# Nanobody designs against an Acidobacteriaceae VapC toxin

A tyrosine, with its broad aromatic face, marks the site on this target, a type II toxin-antitoxin system VapC family toxin from Acidobacteriaceae. All structures and binding effects described here come from computation rather than measurement.

Target sequence: MKLLFDSHVILWTVYEPERLSPLVTELVTDEANELYVSLATVWELGNKAVVHRLPLAGSSVERMIERIEQLGVIFLPITRSEILASINLPHHHADPFDRVLIAQAQAHQLHLLTKDAHIARYDVPILWQ

Starting nanobody: EVQLQESGGGLVQAGGSLRLSCAASGRTYWILAIGWFRQAPGKEREFVAEIFWLSGITYYADSVKGRFTISRDNAKNTVYLQMNSLKPEDTAVYYCAALDLGGDFRSYWGQGTQVTVSS

Modelled complex:
Amino acid sequence: MKLLFDSHVILWTVYEPERLSPLVTELVTDEANELYVSLATVWELGNKAVVHRLPLAGSSVERMIERIEQLGVIFLPITRSEILASINLPHHHADPFDRVLIAQAQAHQLHLLTKDAHIARYDVPILWQ
Amino acid sequence: EVQLQESGGGLVQAGGSLRLSCAASGRTYWILAIGWFRQAPGKEREFVAEIFWLSGITYYADSVKGRFTISRDNAKNTVYLQMNSLKPEDTAVYYCAALDLGGDFRSYWGQGTQVTVSS
Repeated sequence: MKLLFDSHVILWTVYEPERLSPLVTELVTDEANELYVSLATVWELGNKAVVHRLPLAGSSVERMIERIEQLGVIFLPITRSEILASINLPHHHADPFDRVLIAQAQAHQLHLLTKDAHIARYDVPILWQ
Repeated sequence: EVQLQESGGGLVQAGGSLRLSCAASGRTYWILAIGWFRQAPGKEREFVAEIFWLSGITYYADSVKGRFTISRDNAKNTVYLQMNSLKPEDTAVYYCAALDLGGDFRSYWGQGTQVTVSS
């Protein structure tokens, strides 16, 4: 299976795996699955560290990226067509980072690991439980 | 939503020890981590230590490794910073901060507690 993390799920996977559902825990530990993290998520977390002064600033965004890399993830760059697709999504969800993830999941046929019920309104397979 | 209250600051001699407490209240379910930061007069606020709420994973600034220990008591929603082998350069206002993943990722900050290390 090809799995795309949202920002909550990647942070829980790295730092607090006890918060994952049993299904997500099984999926992320199964070596048969490909794990993807979008650069949109990296940018979101870095931007929130600057704007909101996240307490993890001392751990740095760079250290967080190193821990994510240790999961064996594929970092997914954002293409121009994916940005345009995210702009044209139906207006069910306003968060620009989540809209990019939805567009990328559609373009790359990924299953989105998310607890956010608002994303279920899009034509994208979501997994939580 | 989350309120943080620091305590345990004070005056201590170099080589001494002090324990800070950070009590969290309110909607604490979504807290990912609590950290300590400090600010000396005329300097930028700097990271000291952090602990992840459920897993207990810790991280320390290089300047305090081996001297400071961060710990938690989740039954009391409290994080502690044990500061040993204190030096005059540890003099600062110490703030606790929580990373809350509810909604749009927020940080919450305490009001700070003064630590003064005399030589």

Numbering runs sequentially along each chain, without an antibody scheme. Each design changes the parent, the best binder so far, which is initially the starting nanobody.

## Design 1: F52L

F52L is predicted to reduce binding sharply. The parent's F52, in CDR2, rests against target Y15, and the leucine variant cannot be placed reliably. Leucine stays hydrophobic but may miss the flat ring's fit against the tyrosine.

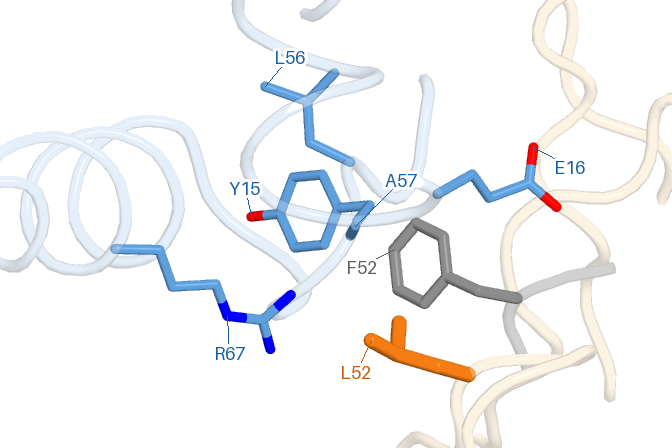
F52L near target Y15, E16 and L56, with the old side chain gray, the new one orange and target residues blue. Dashes in these pictures mark polar contacts in a single prediction; a bond that most other predictions lack is treated as absent in the text.

## Design 2: Y59H

Y59H likely disfavors complex formation. Binder Y59, in CDR2, lies against target R63, while the variant's position is uncertain. Histidine's smaller, more polar ring may cover the arginine less well.

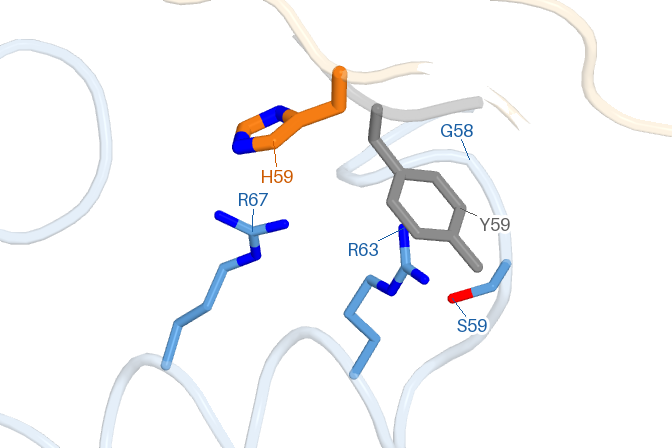
Y59H with target G58, S59, R63 and R67.

## Design 3: F52I

Grafting F52I onto the parent greatly loosens its modelled grip. No dependable complex emerges. Isoleucine branches near the backbone and, like leucine, has no aromatic face to offer target Y15.

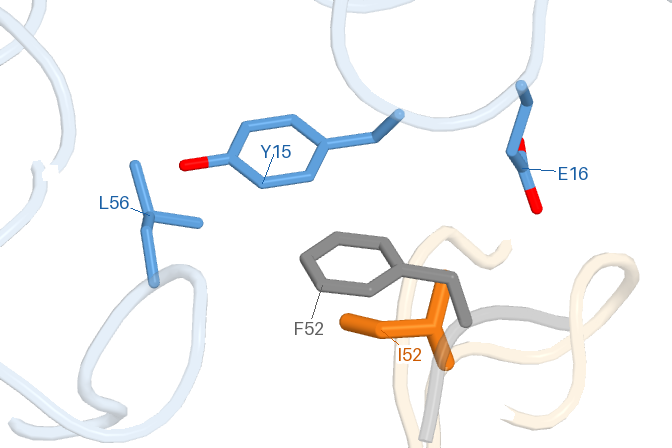
F52I with target Y15, E16 and L56.

## Design 4: F52Y+W53Y+F105W+S107Q

For predicted binding, this combination is very harmful. In the parent's CDR2, F52 meets target Y15 and W53 makes a backbone hydrogen bond to E16. In CDR3, F105 nestles among target S7, H8, L11, L45 and K48, while S107 skims the loop around P55. Tryptophan may crowd the space F105 fills, but the variant's placement is unresolved and no change can be singled out.

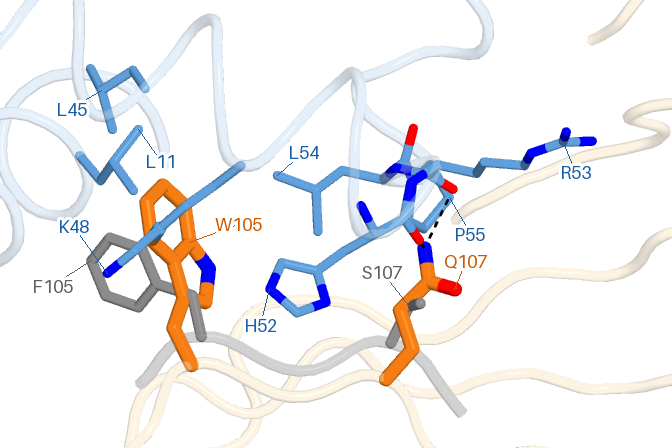
F105W and S107Q with target residues including L11, L45, K48 and P55.

## Design 5: F52W

With F52W, expected affinity falls far below the parent's, and no convincing arrangement is found. Aromatic character alone is apparently insufficient beside target Y15, perhaps because the double ring is too bulky.

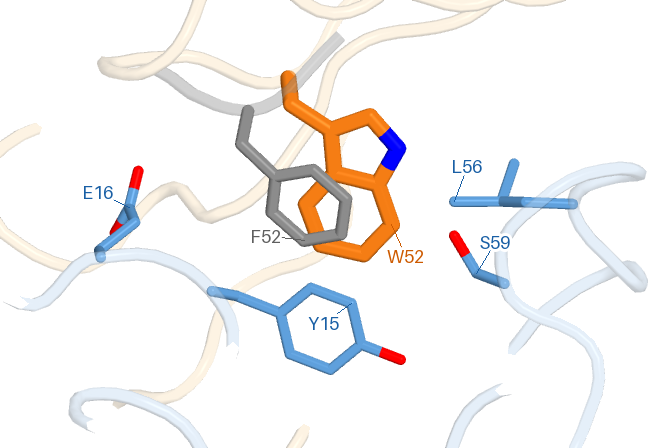
F52W with target Y15, E16, L56 and S59.

## Design 6: W30S+I31K+S55R+Y59W

These changes are predicted to cut binding severely. In the parent's CDR1, W30 touches target W12 and I31 hydrogen-bonds through the backbone to R19. In CDR2, S55 bonds to the backbone of target Y15, and Y59 meets R63. Lysine could repel R19, and arginine may not reproduce serine's short hydrogen bond, but without a trustworthy complex the cause stays open.

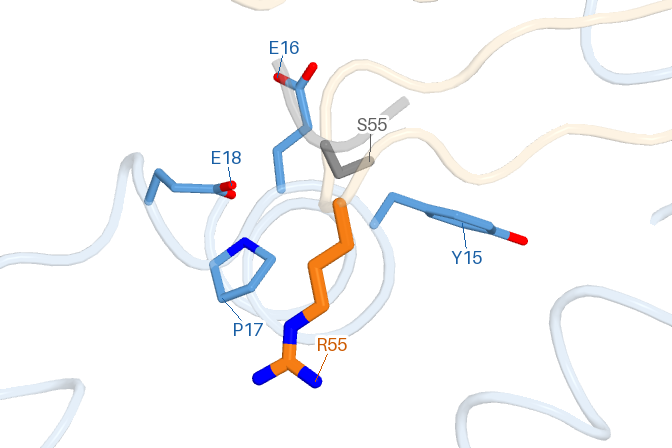
S55R, laid onto the parent's pose, with target Y15, E16, P17 and E18.

## Design 7: I31Q

I31Q likely works against complex formation, and the binding geometry becomes uncertain. The parent's bond to target R19 uses the backbone, which glutamine could also supply, so the contacts do not explain the loss. Isoleucine may help shape CDR1.

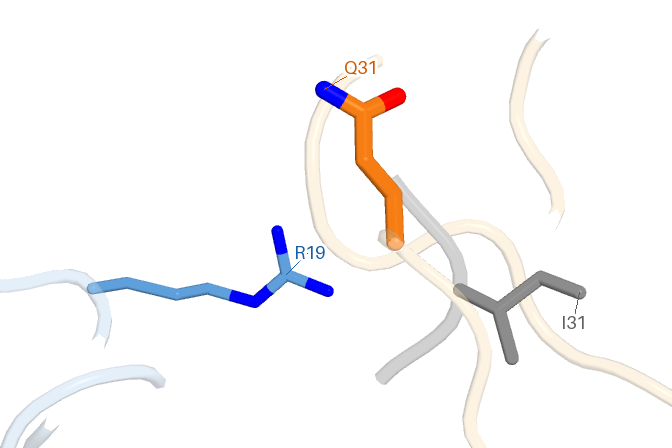
I31Q with target R19.

## Design 8: F52T

Adding F52T substantially weakens the computed hold on the target, with no clear docking position. Small, polar threonine probably leaves much of target Y15 uncovered. The starting nanobody remains the parent.

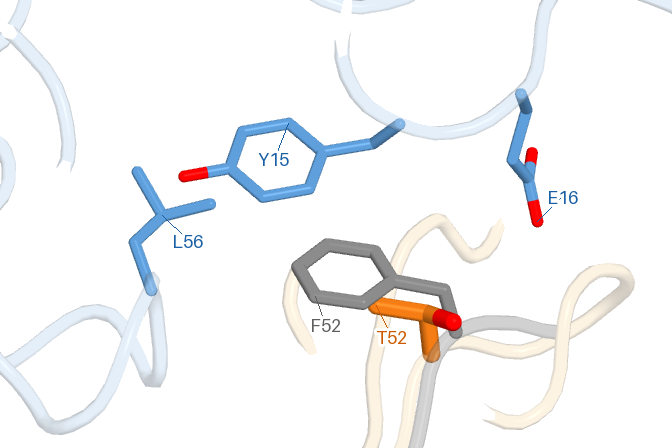
F52T with target Y15, E16 and L56.

## Design 9: L32F

For predicted binding, L32F is beneficial. The CDR1 leucine touches target L11 and E16, and phenylalanine keeps both while also reaching W12, Y15 and L56. The larger ring seems to fill this mostly hydrophobic patch more completely.

Elsewhere, binder A33 meets target P55, and framework F37 and R45 meet target R53. The hydrogen bonds from binder W53 to target E16 and from S55 to Y15 are lost. This design becomes the parent.

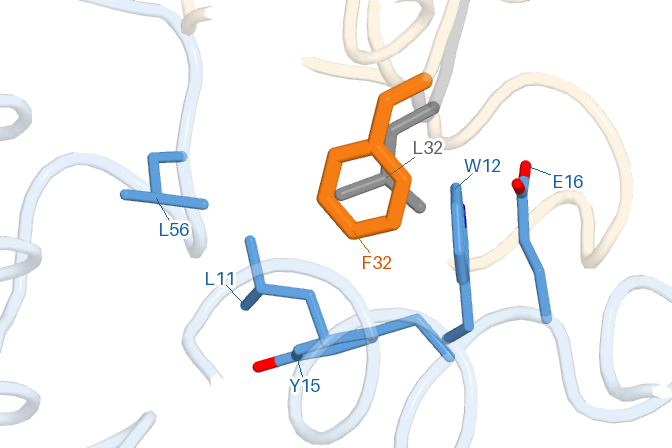
L32F with target L11, W12, Y15, E16 and L56.

## Design 10: E50M+F52V+Y59W+F105N

Here, expected affinity drops steeply from the parent's. Binder E50, in CDR2, hydrogen-bonds to the backbone of target L56, A57 and G58, a role methionine cannot fill. The other changes replace the rings lying against target Y15 (F52), R63 (Y59), and L11 and L45 (F105). The variant has no reliable placement, and any of these changes could contribute.

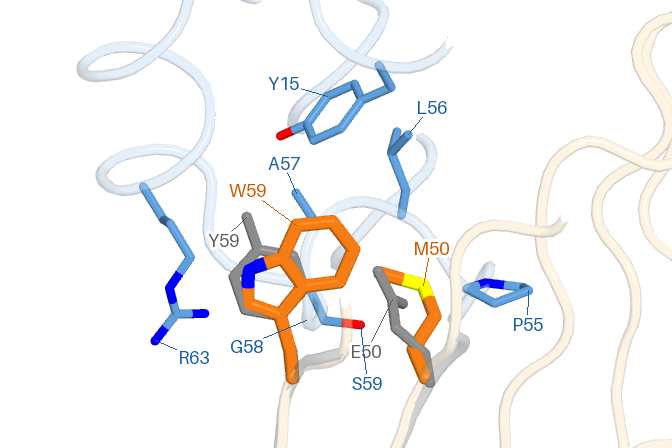
E50M and Y59W, laid onto the parent's pose, with target Y15, P55 through S59, and R63.

## Design 11: F32H

F32H is predicted to reduce binding greatly, leaving the complex poorly defined. Histidine puts polar nitrogens where phenylalanine meets target L11, W12, Y15, E16 and L56. Taken with the original leucine, this suggests the position needs nonpolar bulk more than simply a ring.

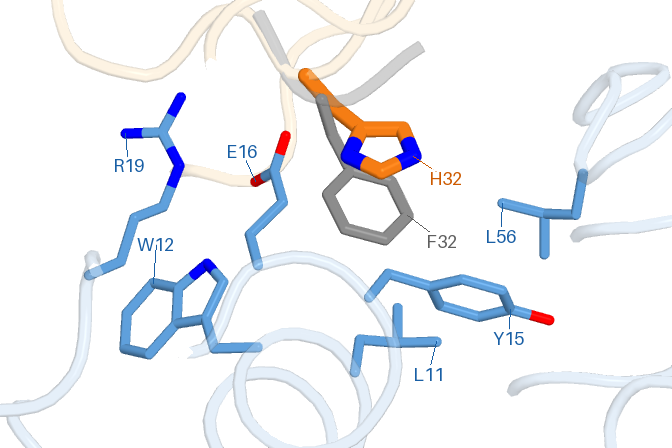
F32H with target L11, W12, Y15, E16, R19 and L56.

## Design 12: F52L

On the F32 parent, F52L likely disfavors complex formation strongly. Binder F52 now touches target A57 as well as Y15, and leucine again yields no credible arrangement. The added ring at binder position 32 apparently cannot compensate.

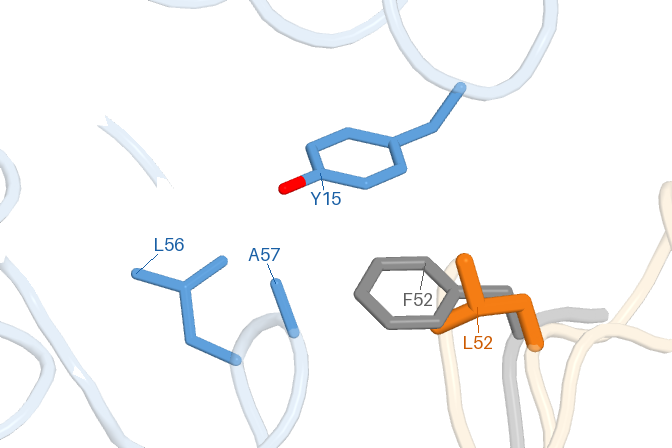
F52L with target Y15, L56 and A57.

## Design 13: Y29S+W30G+A33V+I57L

Grafting this set onto the parent improves its modelled grip. In CDR1, S29 keeps the backbone hydrogen bond to target R19, which needs no tyrosine ring. G30 gives up tryptophan's packing on target W12 and R19, and V33 only grazes P55. In CDR2, L57 settles against target Y15, which isoleucine merely brushed.

Binder W53 and S55 recover their hydrogen bonds and F52 reaches target E16, while F37 leaves R53 and E50 stops packing on P55 and L56. Better seating of CDR2 may explain the gain, though no change is isolated. All are carried forward.

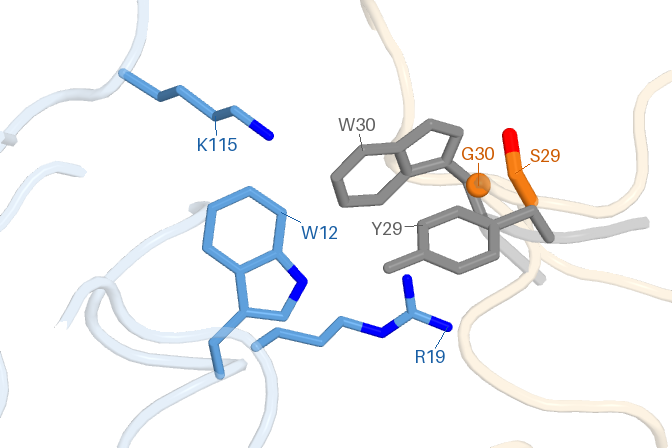
W30G and Y29S with target W12, R19 and K115.

## Design 14: E50L+L54Y+L101Y+F105Y

For computed binding, these changes are highly damaging. Leucine cannot make binder E50's hydrogen bonds to the backbone of target A57 and G58. Tyrosines add bulk or a hydroxyl where binder L54 meets target E16 and R19, L101 meets L11 and W12, and F105 meets L11 and L45. Crowding or buried polarity is plausible, but the variant's orientation is too uncertain to tell.

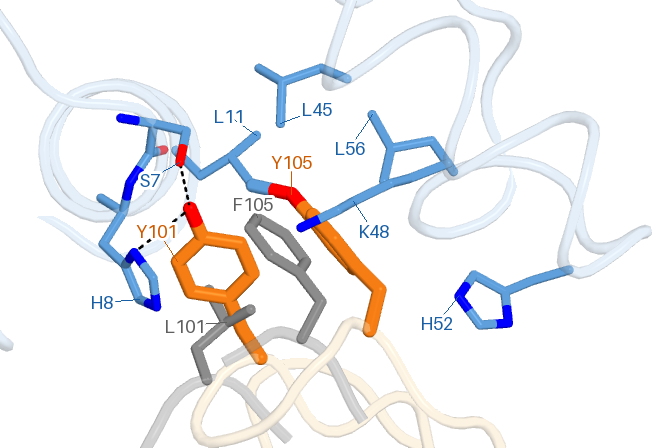
F105Y and L101Y with target residues including H8, L11, L45 and K48.

## Design 15: G103E

With G103E, expected affinity rises over the parent's. The CDR3 glycine's backbone hydrogen bond to target H8 passes to binder G102, and L101 gains packing on H8. Framework D62 forms a salt bridge with target R63, while E50 loses A57 and F105 loses S7. The glutamate itself hardly contacts H8, so its benefit may come indirectly, through loop shape. The change is kept.

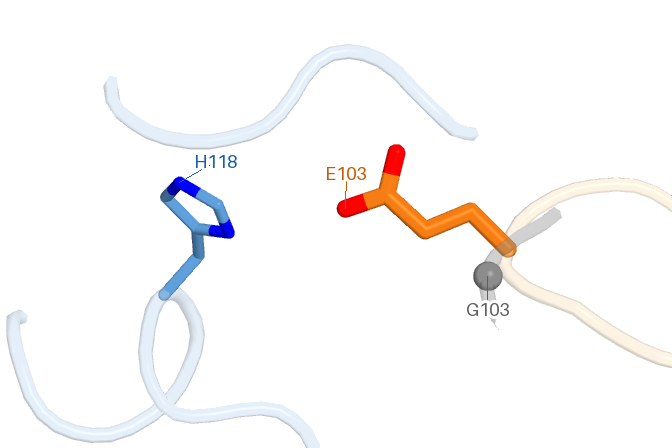
G103E with target H118.

## The resulting nanobody

The best design overall carries Y29S+W30G+L32F+A33V+I57L+G103E. Its predicted binding is far better than the starting nanobody's, and its interface is modelled with confidence.

Final sequence: EVQLQESGGGLVQAGGSLRLSCAASGRTSGIFVIGWFRQAPGKEREFVAEIFWLSGLTYYADSVKGRFTISRDNAKNTVYLQMNSLKPEDTAVYYCAALDLGEDFRSYWGQGTQVTVSS

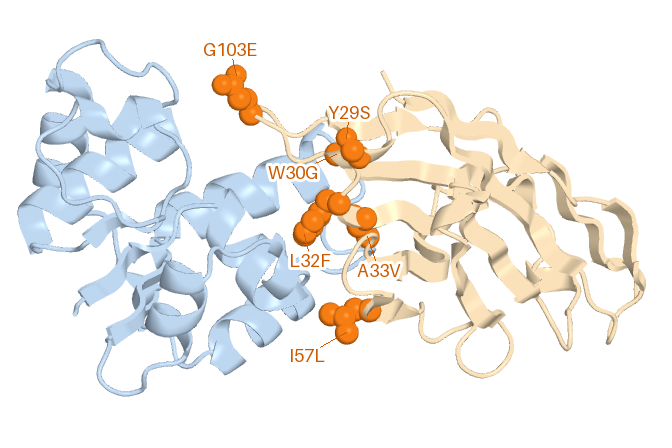
The final complex, with the target pale blue, the binder pale orange and changed side chains as orange spheres.

## What this target wants from a binder

The predictions favor nonpolar rings around target Y15. Phenylalanine is preferred at binder position 32, where it also covers L11 and W12, and at 52, where smaller, branched and larger replacements all fare much worse. Binder L57 and Y59 complete this cluster.

They also favor keeping I31 and the hydrogen bonds from CDR2 to target Y15, E16 and G58. Binder L99, L101 and F105 provide hydrophobic cover from target L11 and W12 to the P55 loop, although the evidence for keeping E50, L54, S55, L101 and F105 comes only from combined changes. Small residues are tolerated at 29 and 30 alongside V33 and L57, and glutamate is favored over glycine at 103.

The modelled results argue against histidine at binder positions 32 or 59, glutamine at 31, and any tested replacement of F52.